# Side-chain swaps in a nanobody against a FeoA-like domain

A phenylalanine in a loop, with a proline beside it, is the most distinctive residue of this site on the ferrous iron transporter FeoA-like domain-containing protein from Oxalobacteraceae. Next to the loop lies a largely nonpolar strand surface rich in alanine. The structures and binding effects described here may be plausible, but all are computed and none is measured.

Target sequence: MSQPPSTFLKTAAISNLAQLRKGDSATVIGLADDEGSAATFMKNRLQELGFTPGERIHVHAEAFPCKDPMAIRVGNSIFALRRREAARIYIAQNDNESD

Starting nanobody (VHH): QVQLVESGGGLVRPGGSLRLSCAASGSISYINNMGWYRQAPGKQRELVARISSGGITEYADSVKGRFTISRDNAKNAVYLQMNSLKPEDTAVYYCNAWIESGFWGLYWGQGTQVTVSS

Structure prediction before any mutation:
């Protein structure tokens, strides 16, 4: 499991996107900083897809029965991620319940 | 690139049957779920049936006992046998699949019209 940024561990319940289910929403707070060329490639791709701090995301769909991969709405786009990839996206689900 | 192509739609009388087919083509590493969704005019798209790569199925309550989903992994194809059709089944039916082609994607076909009327 990738380590979350240390500054986020003290202020809120820090989760990653892989912990969400269809219908859940959250706000991106950061991306994992794992070592290695594959990890760097994935981080860059996730940033290019729009997974940047402050972005709202929504779990649009899940494959069944294992609920993996998952389809994530970010902005006006939907992207499919394996949960192991989604685990690299740190989120806050403090959510305003209003939506 | 990856394409899903549906076939088998048409006009049928109530109580009739249709068989929908959908084949995936292109540069495919792996296909997870395949399935069928439908959308009637003025309604949201809804799941009809889906099937995992291991053959586990899920059906909407409205079609249980009347529709049967199956897949042929060697042909990258999914099928929907629709029996005892009702006017309420009238909709555009969309094939859907979770496909890995370098990266994962959720792909949709163009849709095929199913019309059930006297």
């Amino acid at each position: 499991m990738s380590q979350p940024p240390s500054t986020f561990l003290k202020t809120a319940a820090i989760s990653n996107l892989a912990q969400l289910r269809k219908g859940d929403s959250a706000t991106v707070i950061g991306l994992a900083d794992d070592e290695g060329s594959a990890a760097t490639f994935m981080k860059n791709r996730l940033q290019e897809l729009g997974f940047t701090p402050g972005e709202r995301i929504h779990v649009h769909a899940e494959a069944f029965p294992c609920k993996d991969p998952m389809a994530i709405r970010v902005g006006n786009s939907i992207f499919a991620l394996r949960r192991r990839e989604a685990a690299r996206i740190y989120i806050a689900q403090n959510d305003n319940e209003s939506d | 690139q990856v394409q899903l192509v549906e076939s088998g739609g048409g006009l049928v009388r109530p109580g009739g049957s249709l068989r929908l087919s959908c084949a995936a083509s292109g540069s495919i590493s792996y296909i997870n779920n395949m399935g069928w969704y439908r959308q009637a005019p003025g309604k949201q798209r809804e799941l009809v049936a889906r099937i995992s790569s291991g053959g586990i199925t899920e059906y909407a309550d409205s079609v249980k006992g009347r529709f049967t989903i199956s897949r042929d992994n060697a042909k990258n194809a999914v099928y929907l046998q629709m029996n005892s059709l009702k006017p309420e089944d009238t909709a555009v039916y969309y094939c859907n699949a979770w496909i890995e082609s370098g990266f994962w994607g959720l792909y949709w076909g163009q849709g095929t019209q199913v019309t059930v009327s006297s």

Numbering runs sequentially along each chain and follows no antibody scheme. In the starting model, the binder's CDR1 and CDR2 loops gather around target Phe64, while CDR3 covers the strands and reaches the target's helical Phe41 and Arg45. Each round makes one or two swaps in the baseline, the best binder design so far.

## Round 1: Isoleucine in place of Trp98, tryptophan in place of Leu106

These two CDR3 swaps rank lower than the starting design. Binder Trp98 lies across target Ala61, Glu62, Ala63, Pro69, Met70, Ala71 and Ala80, whereas binder Leu106 only grazes target Ala80. The variant has no reliable pose, but a ring added at 106 apparently does not make up for the one removed at 98.

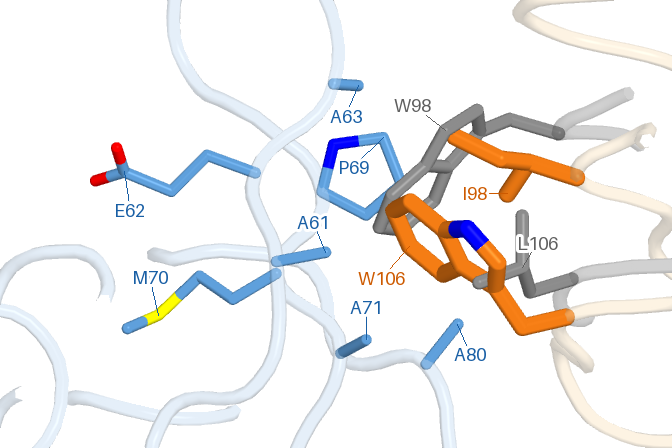
Isoleucine in place of Trp98 and tryptophan in place of Leu106 near target Ala61, Pro69 and Ala80, with old side chains gray, new ones orange and target residues blue. Only one of the repeated predictions is pictured each time, with dashes for its possible hydrogen bonds; a bond that most other predictions lack is treated as absent in the text.

## Round 2: Tryptophan in place of both Glu58 and Leu106

The double tryptophan swap is disfavored by the calculation. In the baseline, Glu58 of CDR2 rests against target Phe64, and binder Leu106 sits at the edge of the contact. The bulky rings may be hard to accommodate, though the variant's placement is too uncertain to tell.

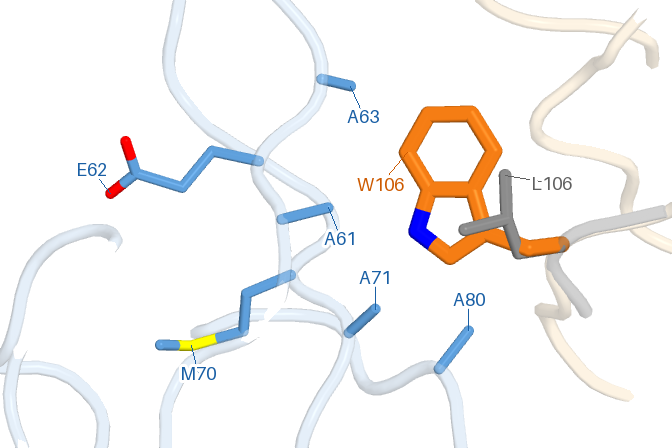
Tryptophan in place of Leu106, overlaid on the baseline pose near target Ala61, Ala71 and Ala80.

## Round 3: Tryptophan in place of Arg50, tyrosine in place of Glu100

Exchanging these charged residues for aromatics is computed to be unfavorable. Arg50 of CDR2 hydrogen-bonds to the backbone of target Glu62 and leans on target Phe64, while Glu100 of CDR3 forms a salt bridge with target Arg82. Losing either polar interaction could matter, but no dependable pose emerges. The starting design remains the baseline.

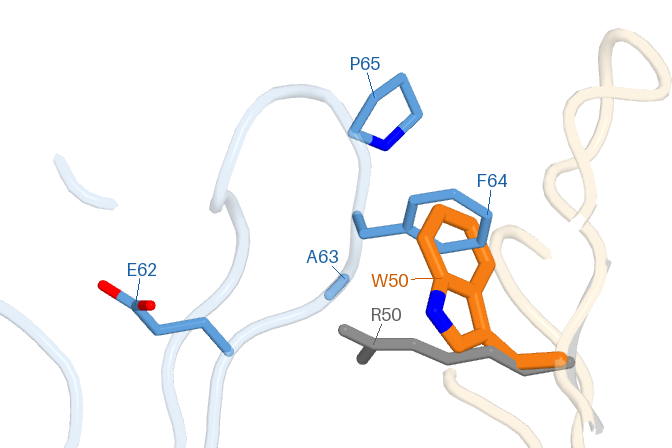
Tryptophan in place of Arg50, overlaid on the baseline pose near target Glu62 and Phe64.

## Round 4: Leucine in place of Ile56, tyrosine in place of Trp104

This pair of conservative swaps ranks far higher. Leu56 in CDR2 keeps the contacts with target Phe64 and Pro65, and Tyr104 in CDR3 keeps those with target Pro69, Ala80 and Arg82. Elsewhere, binder Ser52 now meets target Phe64, and binder Asn32 leaves target Pro69.

Since the swapped positions keep their partners, the contacts explain little. A subtly better fit is possible, and neither swap can take the credit alone. Both enter the baseline.

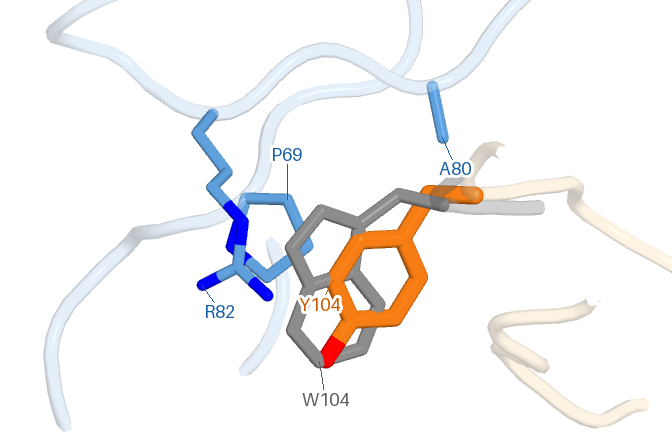
Tyrosine in place of Trp104, beside target Pro69, Ala80 and Arg82.

## Round 5: Tyrosine in place of Arg50, lysine in place of Trp98

The calculation strongly disfavors this combination. It removes the arginine that bonds to the target backbone and puts a flexible, charged chain where a flat ring covers mostly nonpolar surface. Burying that charge would probably be costly, although the variant cannot be placed with confidence.

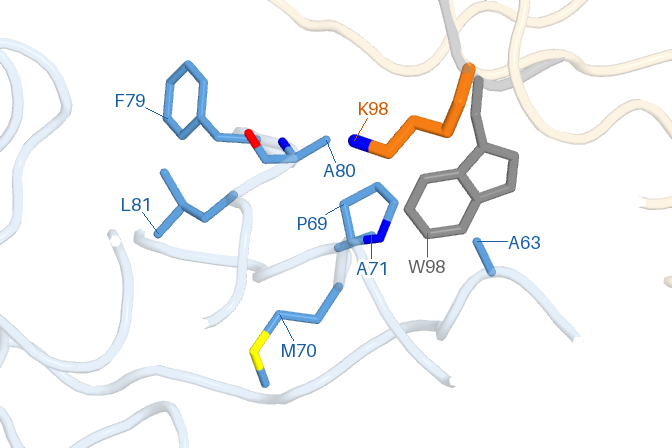
Lysine in place of Trp98, overlaid on the baseline pose near target Pro69, Met70 and Ala80.

## Round 6: Glutamine in place of Arg50, asparagine in place of Trp98

With two neutral amides, the design ranks far lower. No trustworthy pose is available. Glutamine may be too short to reach the backbone of target Glu62, and asparagine offers little of the nonpolar area that tryptophan spreads over the target's alanines.

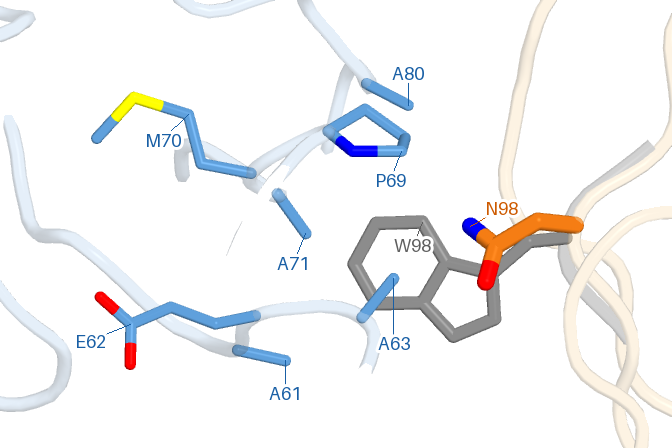
Asparagine in place of Trp98, overlaid on the baseline pose near target Ala61, Ala63 and Ala71.

## Round 7: Tyrosine in place of Leu106

This single CDR3 swap is strongly favored by the calculation. Leucine only brushes target His60, Ala71, Ile78 and Ala80, whereas tyrosine settles against target His60, Ala61, Ala71 and Ile78. The longer, flat side chain seems to fill space over the strands that leucine leaves open. Tyr106 is carried forward.

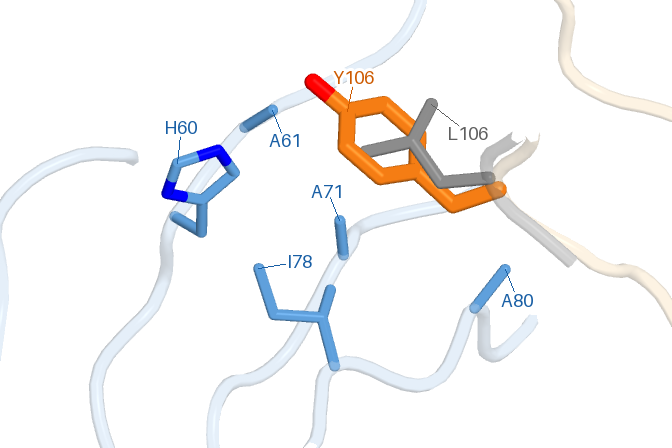
Tyrosine in place of Leu106, beside target His60, Ala61, Ala71, Ile78 and Ala80.

## Round 8: Isoleucine in place of Arg50, tyrosine in place of Trp98

Together these swaps are computed to be highly unfavorable. An isoleucine side chain cannot hydrogen-bond to target Glu62, and tyrosine has a smaller ring to lay over the patch around target Pro69. With an uncertain pose and two changes at once, the round does not show whether tyrosine alone would serve at 98.

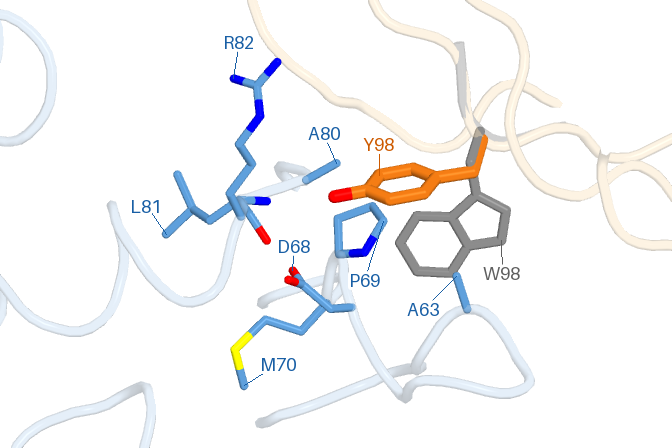
Tyrosine in place of Trp98, overlaid on the baseline pose near target Ala63, Pro69 and Ala80.

## Round 9: Aspartate in place of Thr57, asparagine in place of Tyr104

This more polar variant ranks far below the baseline. Thr57 of CDR2 hardly reaches target Phe64, while binder Tyr104 covers target Pro69, Ala80 and Arg82. Lost packing at 104 is a reasonable explanation, but the new charge at 57 may contribute, and the modelling yields no clear pose.

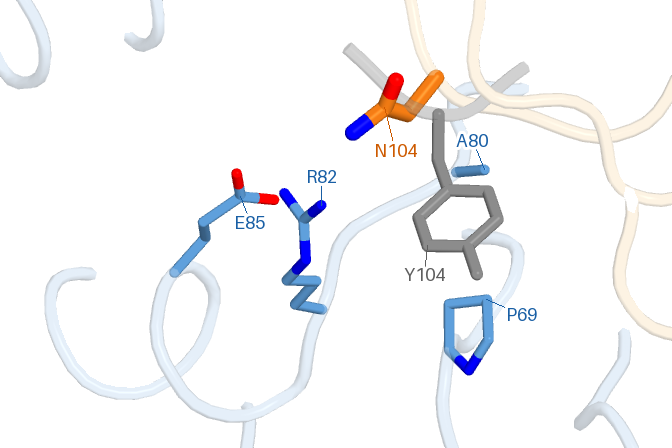
Asparagine in place of Tyr104, overlaid on the baseline pose near target Pro69, Ala80 and Arg82.

## Round 10: Threonine in place of Asn33, methionine in place of Tyr104

The calculation favors this pair. Thr33 in CDR1 retains the hydrogen bond to the backbone of target Phe64 but gives up asparagine's packing against target Ala63 and Phe64. Binder Met104 stays on target Pro69 and Ala80 and loses target Arg82.

These reduced contacts do not account for the gain. Flexible methionine may fit the nonpolar patch more comfortably, but its effect is not isolated. Both swaps join the baseline.

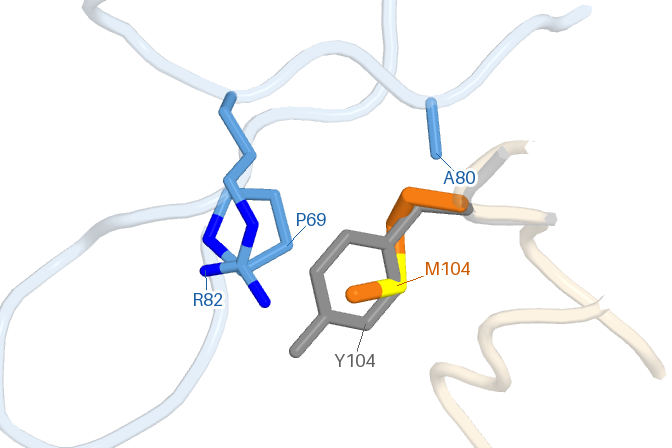
Methionine in place of Tyr104, beside target Pro69, Ala80 and Arg82.

## Round 11: Leucine in place of Trp98

Leucine at 98, the only swap here, ranks far lower. The baseline's ring stretches from the target loop at Ala63 and Pro69 onto the strands, and without it no convincing pose is found. Hydrophobicity alone appears insufficient, which points to the size and flatness of tryptophan.

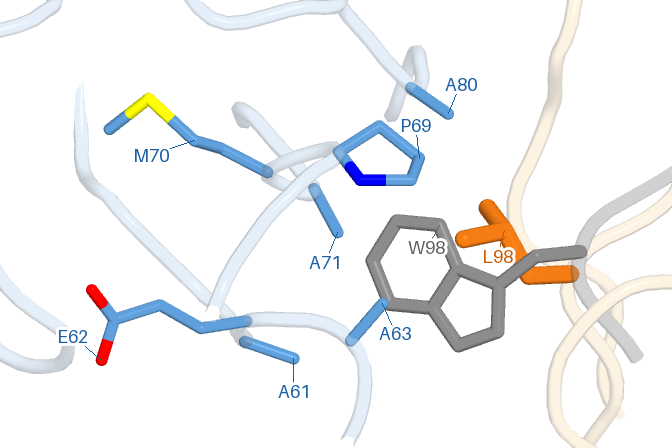
Leucine in place of Trp98, with target Ala61, Ala63, Pro69 and Ala80.

## Round 12: Valine in place of Trp98

Valine is computed to be very unfavorable, and its complex is poorly defined. Shorter than leucine and branched close to the backbone, it probably cannot span the shallow surface left by the small side chains of target Ala61, Ala71 and Ala80.

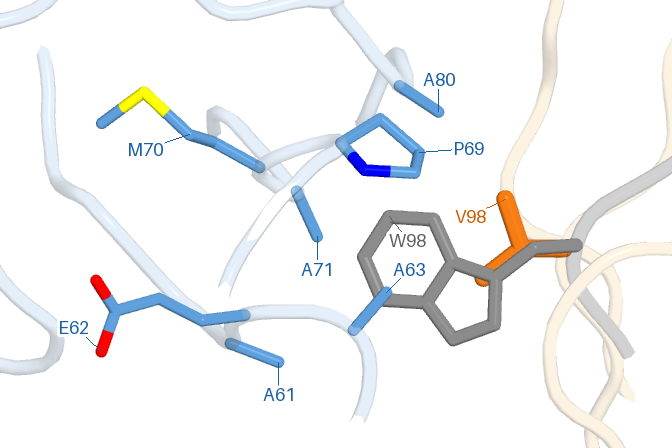
Valine in place of Trp98, with target Ala61, Pro69, Ala71 and Ala80.

## Round 13: Isoleucine in place of Tyr106

With isoleucine at 106, the design ranks much lower. The new side chain touches target Ala71 and Ala80, but the contacts with target His60, Ala61 and Ile78 disappear. As with the original leucine, an aliphatic residue seems to lack the reach of the tyrosine ring.

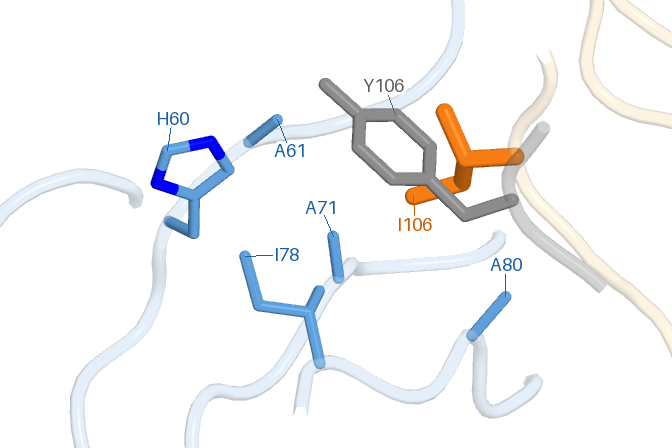
Isoleucine in place of Tyr106, with target His60, Ala61, Ala71, Ile78 and Ala80.

## Round 14: Tyrosine in place of Glu58, serine in place of Trp98

These swaps are heavily disfavored by the calculation. Tyrosine at 58 could in principle stack on target Phe64, but there is no reliable pose to support that. Given the single swaps at 98, shrinking tryptophan to serine may be enough to explain the result.

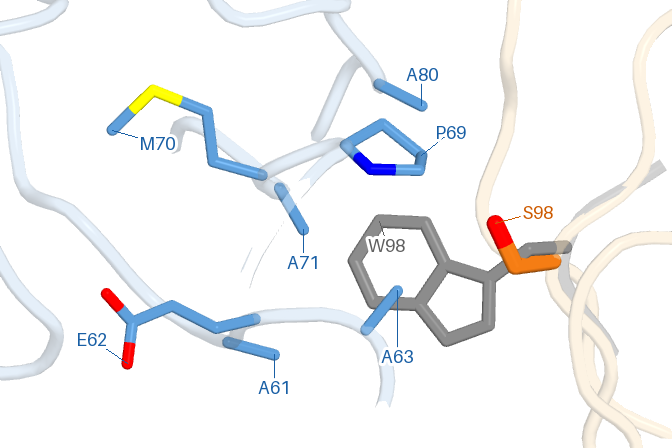
Serine in place of Trp98, overlaid on the baseline pose near target Ala61, Pro69 and Ala80.

## Round 15: Tryptophan in place of Arg50

On its own, this CDR2 swap ranks far lower. Tryptophan still lies against target Phe64, but the hydrogen bond to the backbone of target Glu62 is gone. That bond is probably an important part of arginine's role, though the lost charge or the wider side chain could also matter.

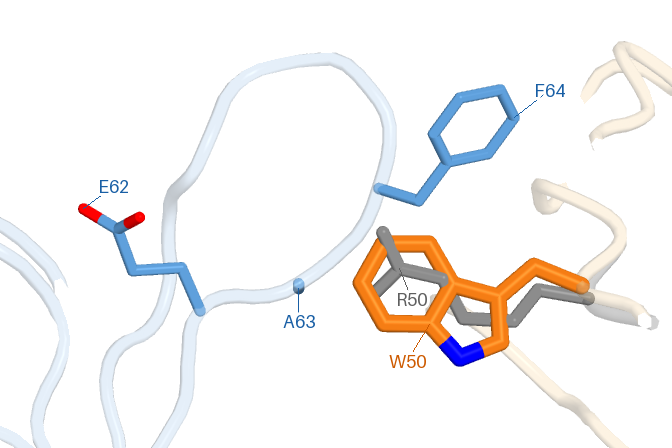
Tryptophan in place of Arg50, beside target Glu62, Ala63 and Phe64.

## Round 16: Glutamine in place of both Phe103 and Tyr106

Replacing both CDR3 rings is computed to be strongly unfavorable. In the baseline, binder Phe103 rests on target Phe41 and Arg45, and binder Tyr106 covers the strands near target His60 and Ile78. Polar, flexible glutamine is unlikely to reproduce that packing. The variant's pose is unresolved, and the share due to Phe103 is unknown.

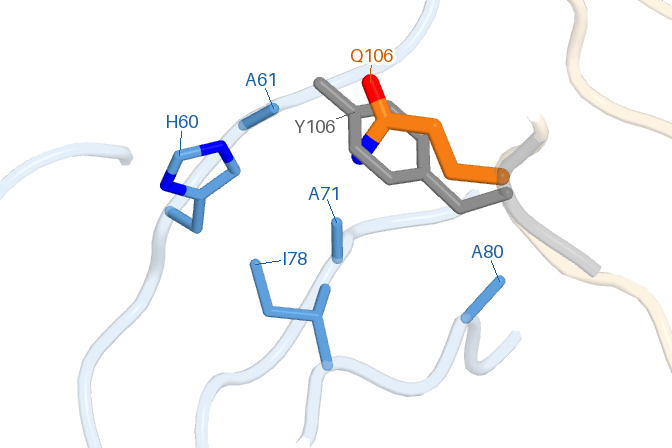
Glutamine in place of Tyr106, overlaid on the baseline pose near target His60, Ala71 and Ile78.

## Round 17: Arginine in place of Tyr30

This CDR1 swap leaves the ranking essentially unchanged. Neither side chain makes a lasting contact with the target, which probably explains why such different chemistry matters so little. The baseline keeps Tyr30.

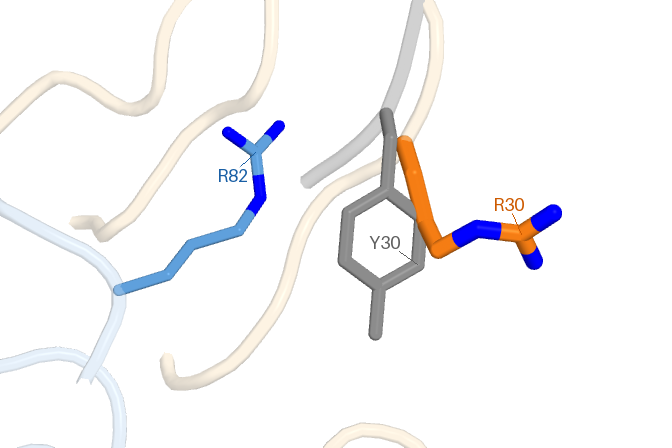
Arginine in place of Tyr30, with target Arg82.

## The resulting design

The best design overall is the baseline set in round 10: QVQLVESGGGLVRPGGSLRLSCAASGSISYINTMGWYRQAPGKQRELVARISSGGLTEYADSVKGRFTISRDNAKNAVYLQMNSLKPEDTAVYYCNAWIESGFMGYYWGQGTQVTVSS

It carries threonine in place of Asn33, leucine in place of Ile56, methionine in place of Trp104 and tyrosine in place of Leu106. It ranks far higher than the start, and its interface is predicted with confidence.

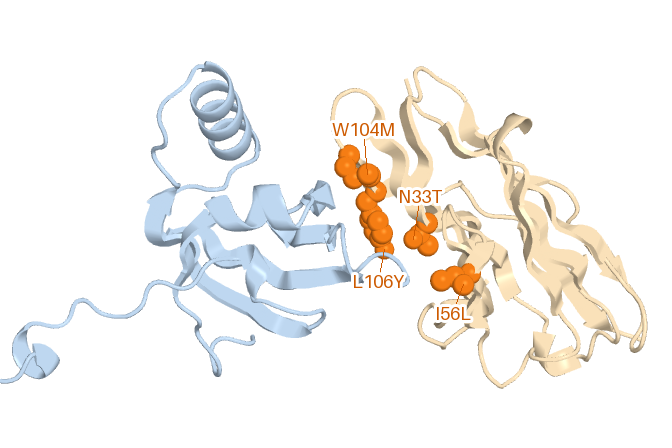
The whole final complex, with the target pale blue, the binder pale orange and the side chains that differ from the start as orange spheres.

## What the predictions favor against this target

Over the target's alanine-rich strands, the predictions favor broad aromatic side chains. Binder Trp98 is central, and every variant lacking it ranks lower. Tyrosine at 106 extends the cover to target His60 and Ile78 and provides the only gain traced to a single swap. Binder position 104 appears to need nonpolar packing against target Pro69 and Ala80, for which methionine serves without a ring. Binder Phe103 supplies the helix contact, although it is never tested alone.

Around target Phe64, the favored arrangement combines hydrogen bonds to the target backbone, from binder Arg50 and Thr33, with packing from binder Arg50, Ser52, Leu56 and Glu58. The starting salt bridge to target Arg82 is not among the final contacts.

The calculation argues most directly against smaller aliphatic residues at binder positions 98 and 106, and against tryptophan at 50. Paired swaps suggest also avoiding small polar or charged side chains where CDR3 meets the target's nonpolar surface.